Client: The target is an HMA domain-containing protein from Verrucomicrobiaceae, possibly a single domain of it: MIPGWYRLFLLLLGTLLLQACRSGPTEPEIPYPTGAQVLQADGMRCDRCERDIEATLMRLEGVEWTRAERELGQVAYTGTVRKEDVVIAIRELGYEVTE

The starting nanobody, numbered sequentially, is: QVQLVESGGGLVQAGGSLRLSCAASGSISDFNTMGWYRQAPGKQRELVAAINSRGNANYADSVKGRFTISRDNAKNTVYLQMNSLKPGDTAVYYCNLQDYPDDAGDDYWGQGTQVTVSS

In silico complex, binder last:
């Protein structure tokens, strides 16, 4: 006979394992450099989307380094560039920027 | 197709210097960023230094003042001068090229060169 609390424990364990198996990445594969600014950007669906954003940001005055990670919905950059200019550039490409 | 070949790694005593080179071959646009990343055992790969085609460089805080990145656009080659090396700089160093030929970019990685700094 299995006590009732063991059945609840087993169900909770099973649920946690399923969530871990279905979870996507929560952090970038390569950590962002110290001082990187990180924006949330929606609508990236392919590698081209990431490279388009990166190419566009690299044309802005003051951008030193950039990476776009579509699996996280993130755009990271370094440099003296103003945040407003980065946001405008991403939105002009047709992506939504939150915050 | 682009290939990246790193060279210049090796064994050096703490306080010593090494110069890494990475030559890119193939069709590369005039608008790109080249850089160096490193990965020590048990750690994530991290940016060491990057330099874009305009000559703007970015460095990890841990290497500022000790490492200098430079590039020769005519040879599509990036260099990393590493001075005042510390045992904590021990890692495999990877060359990276982000190339932006038109509306899209391509991302290339070298196979890595070992740098070992002994005390």
């Amino acid at each position: 006979m299995i006590p009732g609390w063991y059945r609840l424990f087993l169900l909770l364990l099973g649920t946690l394992l399923l969530q871990a198996c279905r979870s996507g990445p929560t952090e970038p594969e390569i950590p962002y450099p110290t001082g990187a600014q990180v924006l949330q950007a929606d609508g990236m669906r392919c590698d081209r989307c990431e490279r388009d954003i990166e190419a566009t940001l690299m044309r802005l005055e003051g951008v030193e380094w950039t990476r776009a990670e579509r699996e996280l919905g993130q755009v990271a950059y370094t440099g003296t560039v103003r945040k407003e200019d980065v946001v405008i550039a991403i939105r002009e490409l047709g992506y939504e920027v939150t915050e | 197709q682009v290939q990246l070949v790193e060279s210049g790694g090796g064994l050096v005593q703490a306080g010593g210097s090494l110069r890494l080179s990475c030559a890119a071959s193939g069709s590369i646009s005039d608008f790109n960023t080249m850089g160096w990343y490193r990965q020590a055992p048990g750690k994530q790969r991290e940016l060491v230094a990057a330099i874009n085609s305009r000559g703007n460089a970015n460095y990890a805080d841990s290497v500022k003042g000790r490492f200098t990145i430079s590039r020769d656009n005519a040879k599509n080659t990036v260099y990393l001068q590493m001075n005042s090396l510390k045992p904590g700089d021990t890692a495999v160093y990877y060359c990276n090229l982000q190339d932006y030929p038109d509306d899209a970019g391509d991302d290339y990685w070298g196979q890595g060169t070992q740098v070992t700094v002994s005390s």

Consultant: None of these binders has been made or tested, so every structure and binding effect is a prediction.

Client: What is the expected binding outcome of the first trial, F31P+N58K?

Consultant: Binding is predicted to diminish. These mutations sit in CDR1 and CDR2, but neither the variant nor the start has a reliable pose, so contacts cannot explain the drop. The start remains the running best.

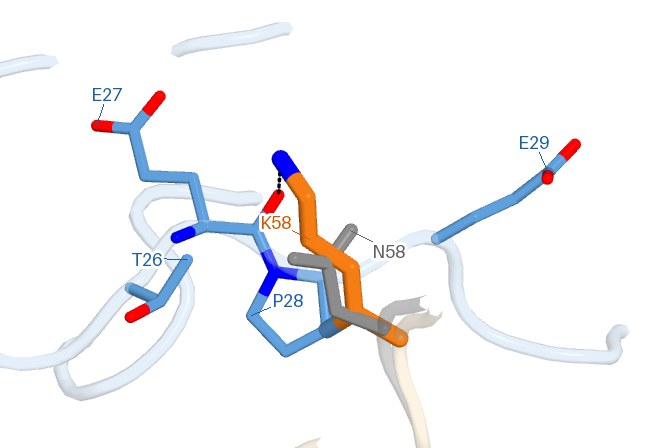
N58K near target T26, E27, P28 and E29, with the old binder laid onto the new pose; old side chains are gray, new ones orange and target residues blue. Here and below, any dashes link polar atoms that lie close in one sampled model; some don't hold up in repeat predictions, and the text doesn't count them.

Client: Does A57K+D102P strengthen the hold on the target?

Consultant: Yes, predicted binding strengthens, making this the running best. A credible pose emerges, with K57 in CDR2 grazing target E64 and P102 in CDR3 making no lasting contact. Proline might stiffen the loop, but such sparse contacts leave the gain unexplained.

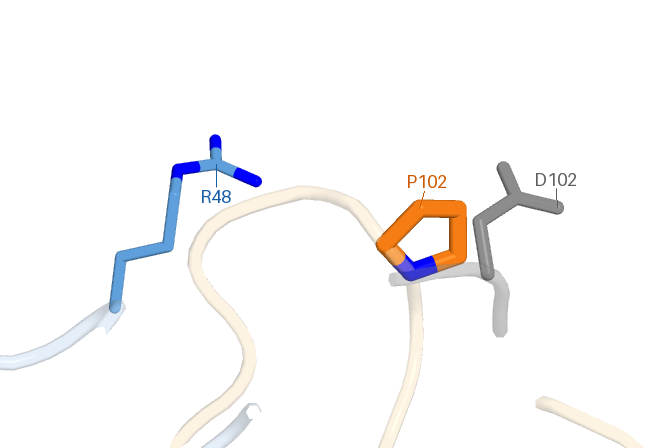
D102P, shown with target R48.

Client: Would R54Y+G105T lose grip?

Consultant: Yes, the modelled grip loosens sharply, and the pose becomes uncertain. In the running best, R54 in CDR2 hydrogen-bonds to the backbone of target M58 and R59, while G105 in CDR3 brushes target R51. Tyrosine may be unable to reproduce those backbone bonds.

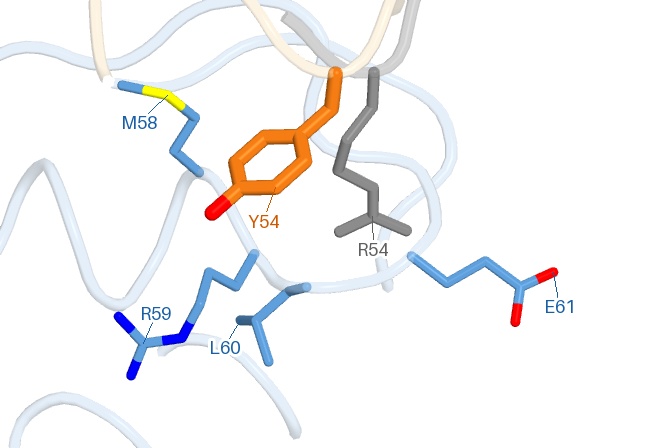
R54Y beside target M58, R59, L60 and E61.

Client: What should we expect from F31W+D107S?

Consultant: The prediction is weaker binding, with no dependable pose. Before the change, F31 rests against target R59, and D107 in CDR3 forms a salt bridge with target R67. Either the larger ring or the missing charge could be responsible.

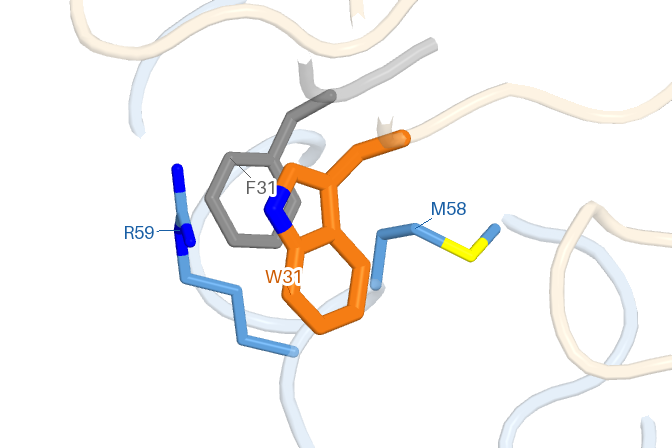
F31W beside target M58 and R59.

Client: Does N58L+D103H+A104N strengthen predicted binding?

Consultant: Yes, predicted binding is far stronger, and this becomes the running best. Binder position 58 trades hydrogen bonds to target E64 and T78 for packing against target P33, W65 and T78, a largely nonpolar patch that plausibly suits leucine. H103 and N104 in CDR3 only skim target R48, though their share of the gain is unknown.

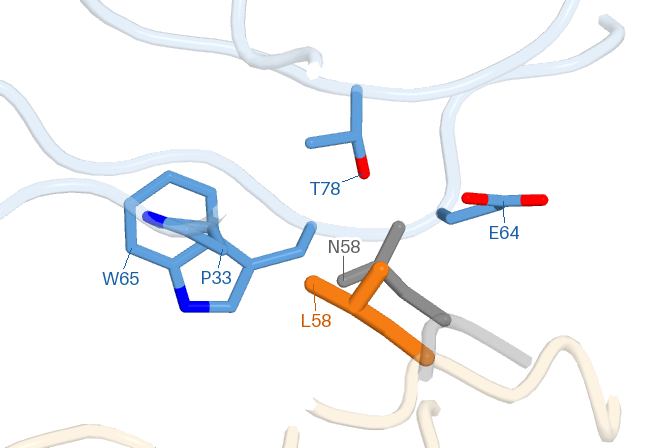
N58L among target P33, E64, W65 and T78.

Client: Would L58D+N96Y loosen the grip?

Consultant: Yes, the predicted grip is much looser, and no clear pose remains. Aspartate puts a charge where leucine covers that nonpolar patch, close to the target's acidic E64. Tyrosine also replaces N96 in CDR3, which hydrogen-bonds to target R67, so both mutations are suspects.

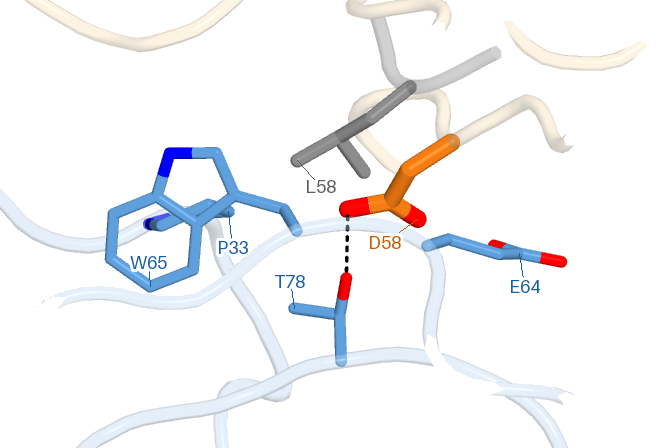
L58D among target P33, E64, W65 and T78.

Client: What is the expected outcome of F31N+A50V+Q98R?

Consultant: Binding is expected to improve, and all three carry forward. In CDR3, R98 turns glutamine's hydrogen bond with target E54 into a salt bridge, despite lying near the target's positive R51 and R67. V50 in CDR2 packs against target W65, which alanine only grazes. These gains may outweigh N31's lighter touch on target A55, M58 and R59.

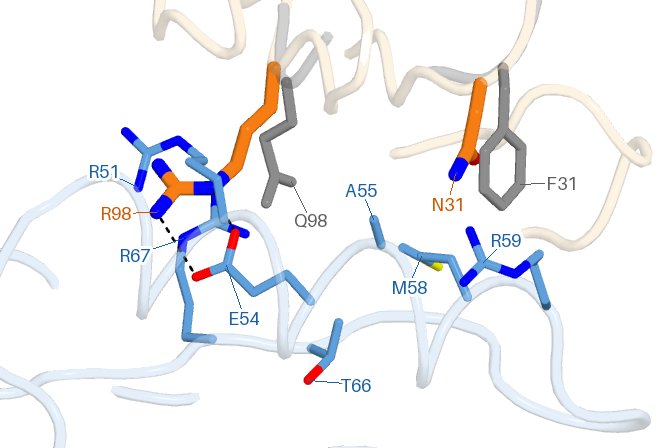
Q98R and F31N with target R51, E54, A55, M58, R59, T66 and R67.

Client: Does L58G+Y100F+D106N strengthen the hold?

Consultant: No, predicted binding gets much weaker, without a trustworthy pose. Glycine removes the side chain covering target P33 and W65. In CDR3, Y100, which lies against target R51, E54, A55 and M58, loses its hydroxyl, and D106 loses its charge near target R51. The effects cannot be separated.

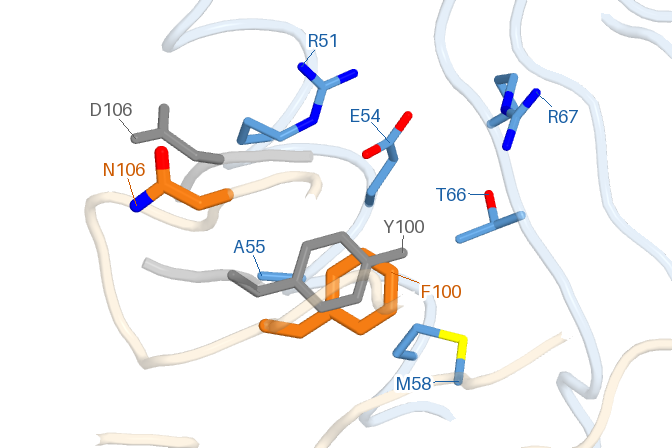
Y100F and D106N with target R51, E54, A55, M58, T66 and R67.

Client: Would D99G+P101L lose grip?

Consultant: Yes, it is expected to loosen. P101 in CDR3 packs against target R51, whereas leucine merely brushes R51 and D52, and the binder's Y100 slips off R51 too. Position 99 hardly touches the target either way. Adding glycine and removing proline may leave the loop too flexible.

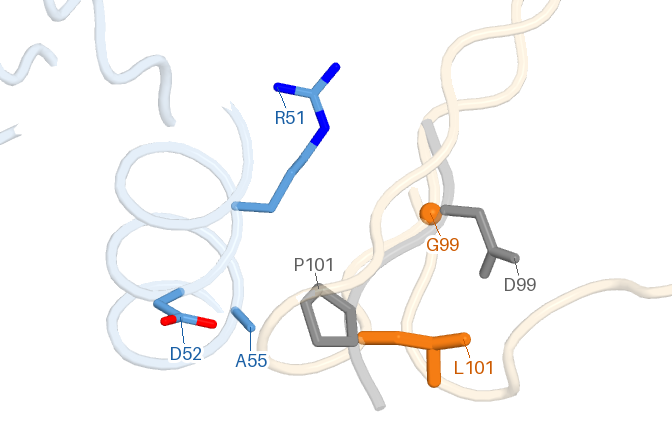
P101L and D99G near target R51, D52 and A55.

Client: What is predicted for R98Y+D99P+D107L?

Consultant: Modelled binding is greatly diminished, with no settled pose. Tyrosine cannot keep R98's salt bridge to target E54. Both aspartates have only glancing contact with target R51, but removing their charges and inserting proline could also disturb CDR3.

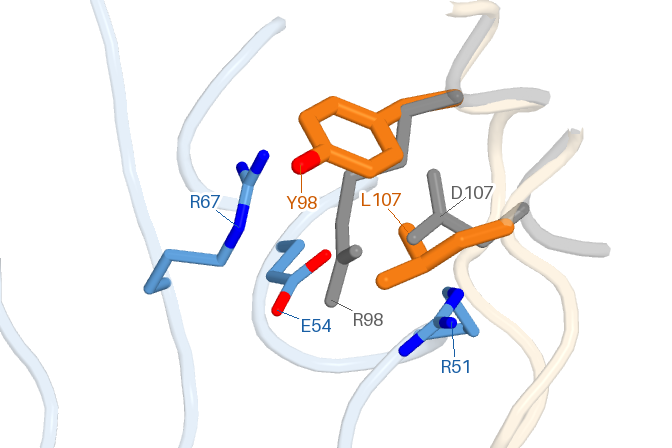
R98Y and D107L with target R51, E54 and R67, the variant laid onto the earlier design's pose.

Client: Does N96K+Y100F strengthen modelled binding?

Consultant: No, computed binding falls steeply, and the pose is again unreliable. N96 sits at the edge of target R67, where lysine could be repelled. Y100 again loses its hydroxyl beside target E54, so either mutation may contribute.

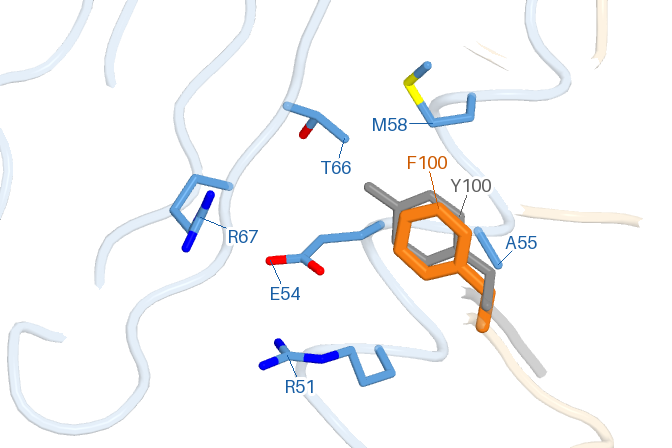
Y100F with target R51, E54, A55, M58, T66 and R67.

Client: Would N56L+G105Y lose grip?

Consultant: No, the modelled grip tightens, giving a new running best. L56 in CDR2 gives up a hydrogen bond to the backbone of target V63 and packs on G62 and E64. Y105 swaps glycine's backbone bond to target R51 for packing on R51 and E54. The loop seems to settle better, since binder Y100, H103 and N104 now hydrogen-bond to target E54, D52 and R51, respectively.

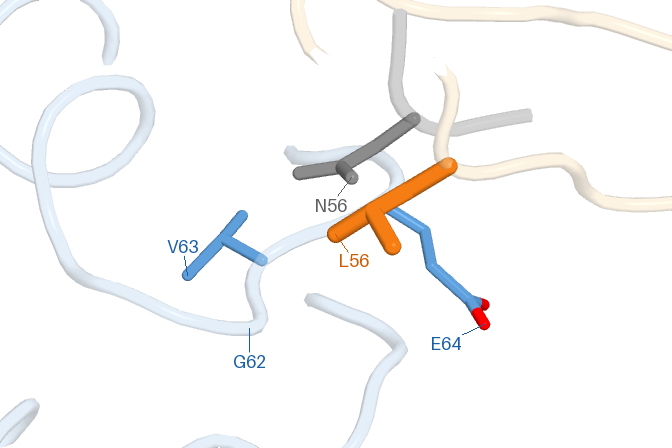
N56L beside target G62, V63 and E64.

Client: What is the likely outcome of R98T+P102T?

Consultant: Binding is predicted to be much weaker. T98 is short and neutral, losing the salt bridge to target E54 and most contact with R67. Binder Y37, Y100 and H103 also lose hydrogen bonds, suggesting that arginine supports a wider network. Position 102 barely meets the target before or after, but proline may shape the loop.

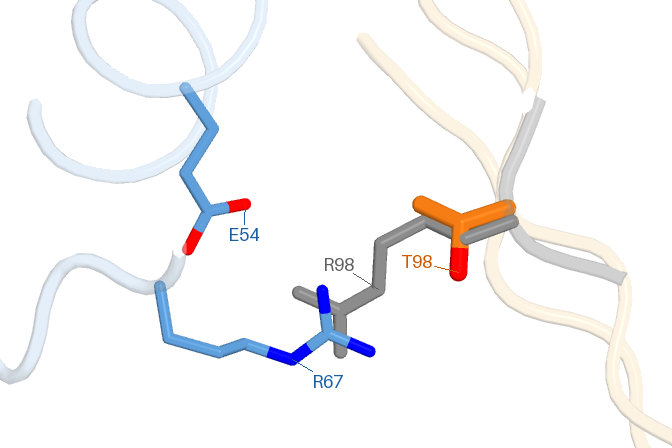
R98T with target E54 and R67.

Client: Does N31I+T33M strengthen the hold?

Consultant: No, predicted binding stays roughly where it is, so the running best stands. In CDR1, I31 extends its packing from target M58 to R59, and M33 packs on target M58 and W65, where threonine has little contact. Binder R54 and H103 lose hydrogen bonds, perhaps cancelling the benefit.

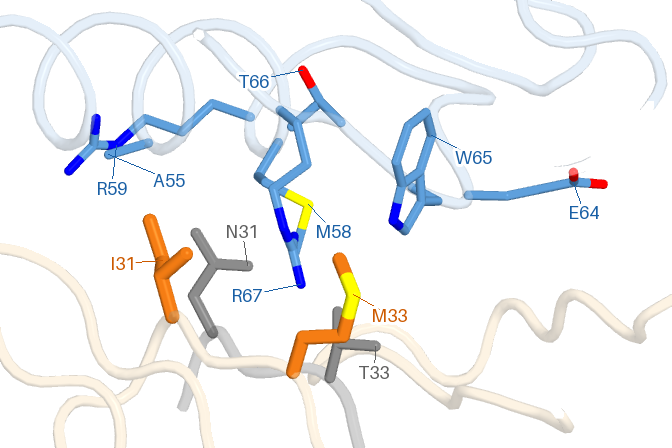
N31I and T33M with target A55, M58, R59, E64, W65, T66 and R67.

Client: Would T33K+R54N+L58R loosen the grip?

Consultant: Yes, considerably, according to the prediction. R58 gains a salt bridge to target E64 but abandons leucine's packing on P33 and W65. K33 bonds to the backbone of target T66 while placing its charge near R67. N54 keeps the backbone bond to target M58. The new polar contacts apparently cannot offset lost packing and charge repulsion.

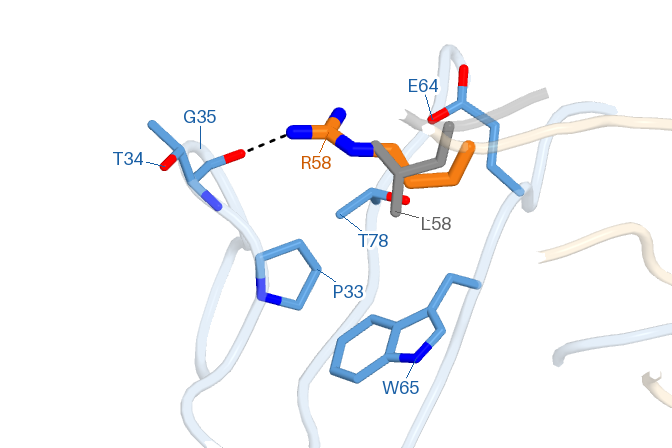
L58R among target P33, T34, G35, E64, W65 and T78.

Client: What is expected from K57Q+Y100F+H103Y?

Consultant: A large predicted loss of binding, with no convincing pose. Phenylalanine cannot make Y100's hydrogen bond to target E54, tyrosine may not replace H103's bond to target D52, and glutamine removes a positive charge near target E64. Every Y100F variant so far fares badly, though always alongside other mutations.

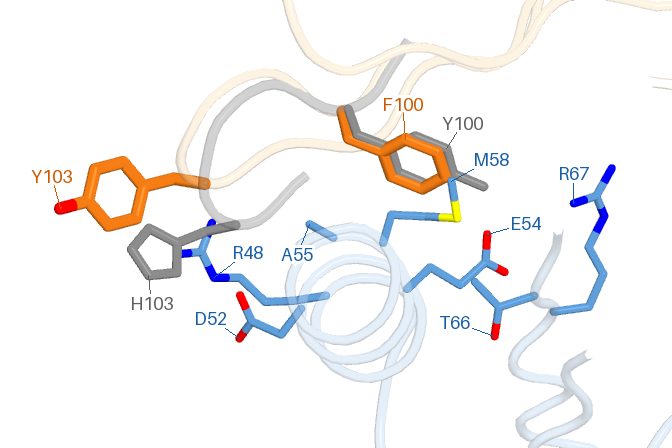
Y100F and H103Y with target R48, D52, E54, A55, M58, T66 and R67, the variant laid onto the earlier design's pose.

Client: Does N31G+R98T strengthen computed binding?

Consultant: No, predicted binding gets weaker. G31 loses contact with target M58, and T98 again forfeits the salt bridge to target E54. Binder Y37, Y100 and H103 lose the same hydrogen bonds as in the earlier R98T trial, supporting the idea that arginine organizes this region.

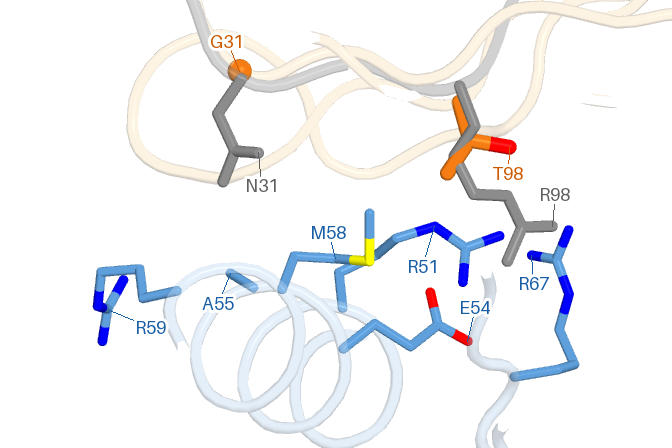
R98T and N31G with target R51, E54, A55, M58, R59 and R67.

Client: Would T33Y+R54W lose grip?

Consultant: Yes, the expected grip loosens. Y33 adds packing on target M58 and W65 and hydrogen bonds to W65 and R67. However, W54 only packs on target M58, losing arginine's backbone bond, and binder Y37, H103 and N104 lose hydrogen bonds too. The bulky rings may displace their neighbors.

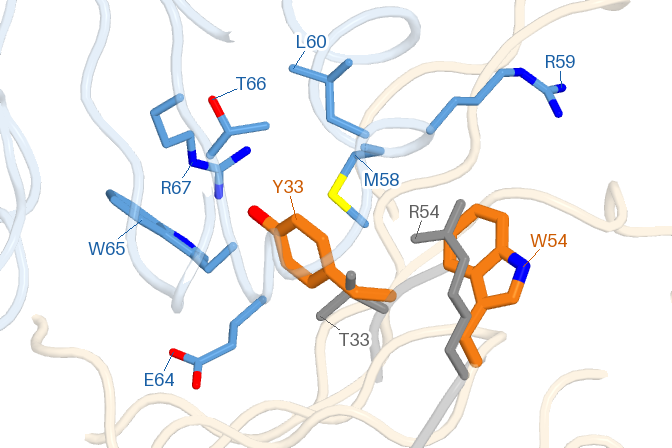
T33Y and R54W with target M58, R59, L60, E64, W65, T66 and R67.

Client: What is the expected outcome of N31F+L58P?

Consultant: Binding is expected to be far weaker. F31 spreads over target A55, M58 and R59, but P58 leaves target P33, W65 and T78 and packs only on E64. Binder Y100, H103 and N104 also lose their hydrogen bonds. Proline may both uncover the patch and distort the binder's backbone.

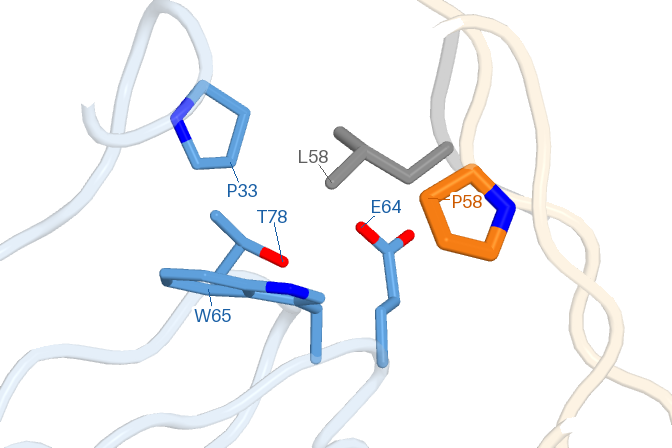
L58P among target P33, E64, W65 and T78.

Client: Which design is best overall?

Consultant: The one from the N56L+G105Y trial, which also carries A57K+D102P, N58L+D103H+A104N and F31N+A50V+Q98R. It has a confidently modelled interface and is predicted to bind far better than the start: QVQLVESGGGLVQAGGSLRLSCAASGSISDNNTMGWYRQAPGKQRELVAVINSRGLKLYADSVKGRFTISRDNAKNTVYLQMNSLKPGDTAVYYCNLRDYPPHNYDDYWGQGTQVTVSS

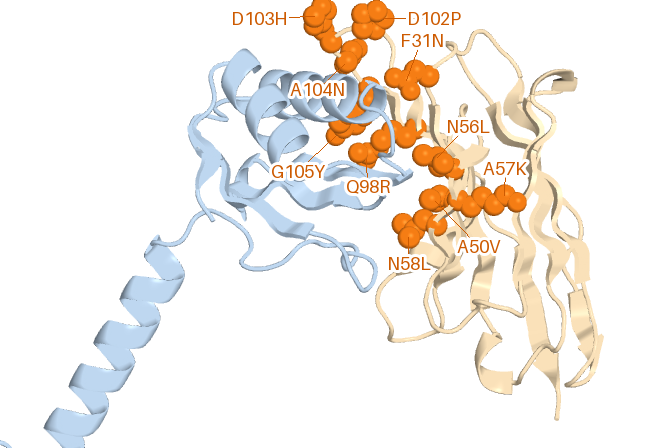
The final complex, with the target pale blue, the binder pale orange and side chains that differ from the start as orange spheres.

Client: What does this target want from a binder?

Consultant: The predictions favor nonpolar cover on its strand and a polar network on its helix, though no mutation is tested alone. On the strand side, leucine at binder position 58 covers target P33, W65 and T78, with L56 against target G62 and E64. Framework residues Y37, R45 and W109 pack on target I30, and L47 on target W65.

Along the helix, the predictions favor arginine at 98 and tyrosine at 100 to engage target E54, hydrogen-bonding H103 and N104 for target D52 and R51, and an aromatic Y105 against target R51 and E54. Position 54 appears to suit a polar side chain that bonds to the backbone of target M58.

They disfavor variants with charge, glycine or proline at 58, aromatic rings at 54, loss of R98 or the Y100 hydroxyl, or lysine near target R67. Extra CDR1 packing brings no predicted gain when hydrogen bonds elsewhere are lost.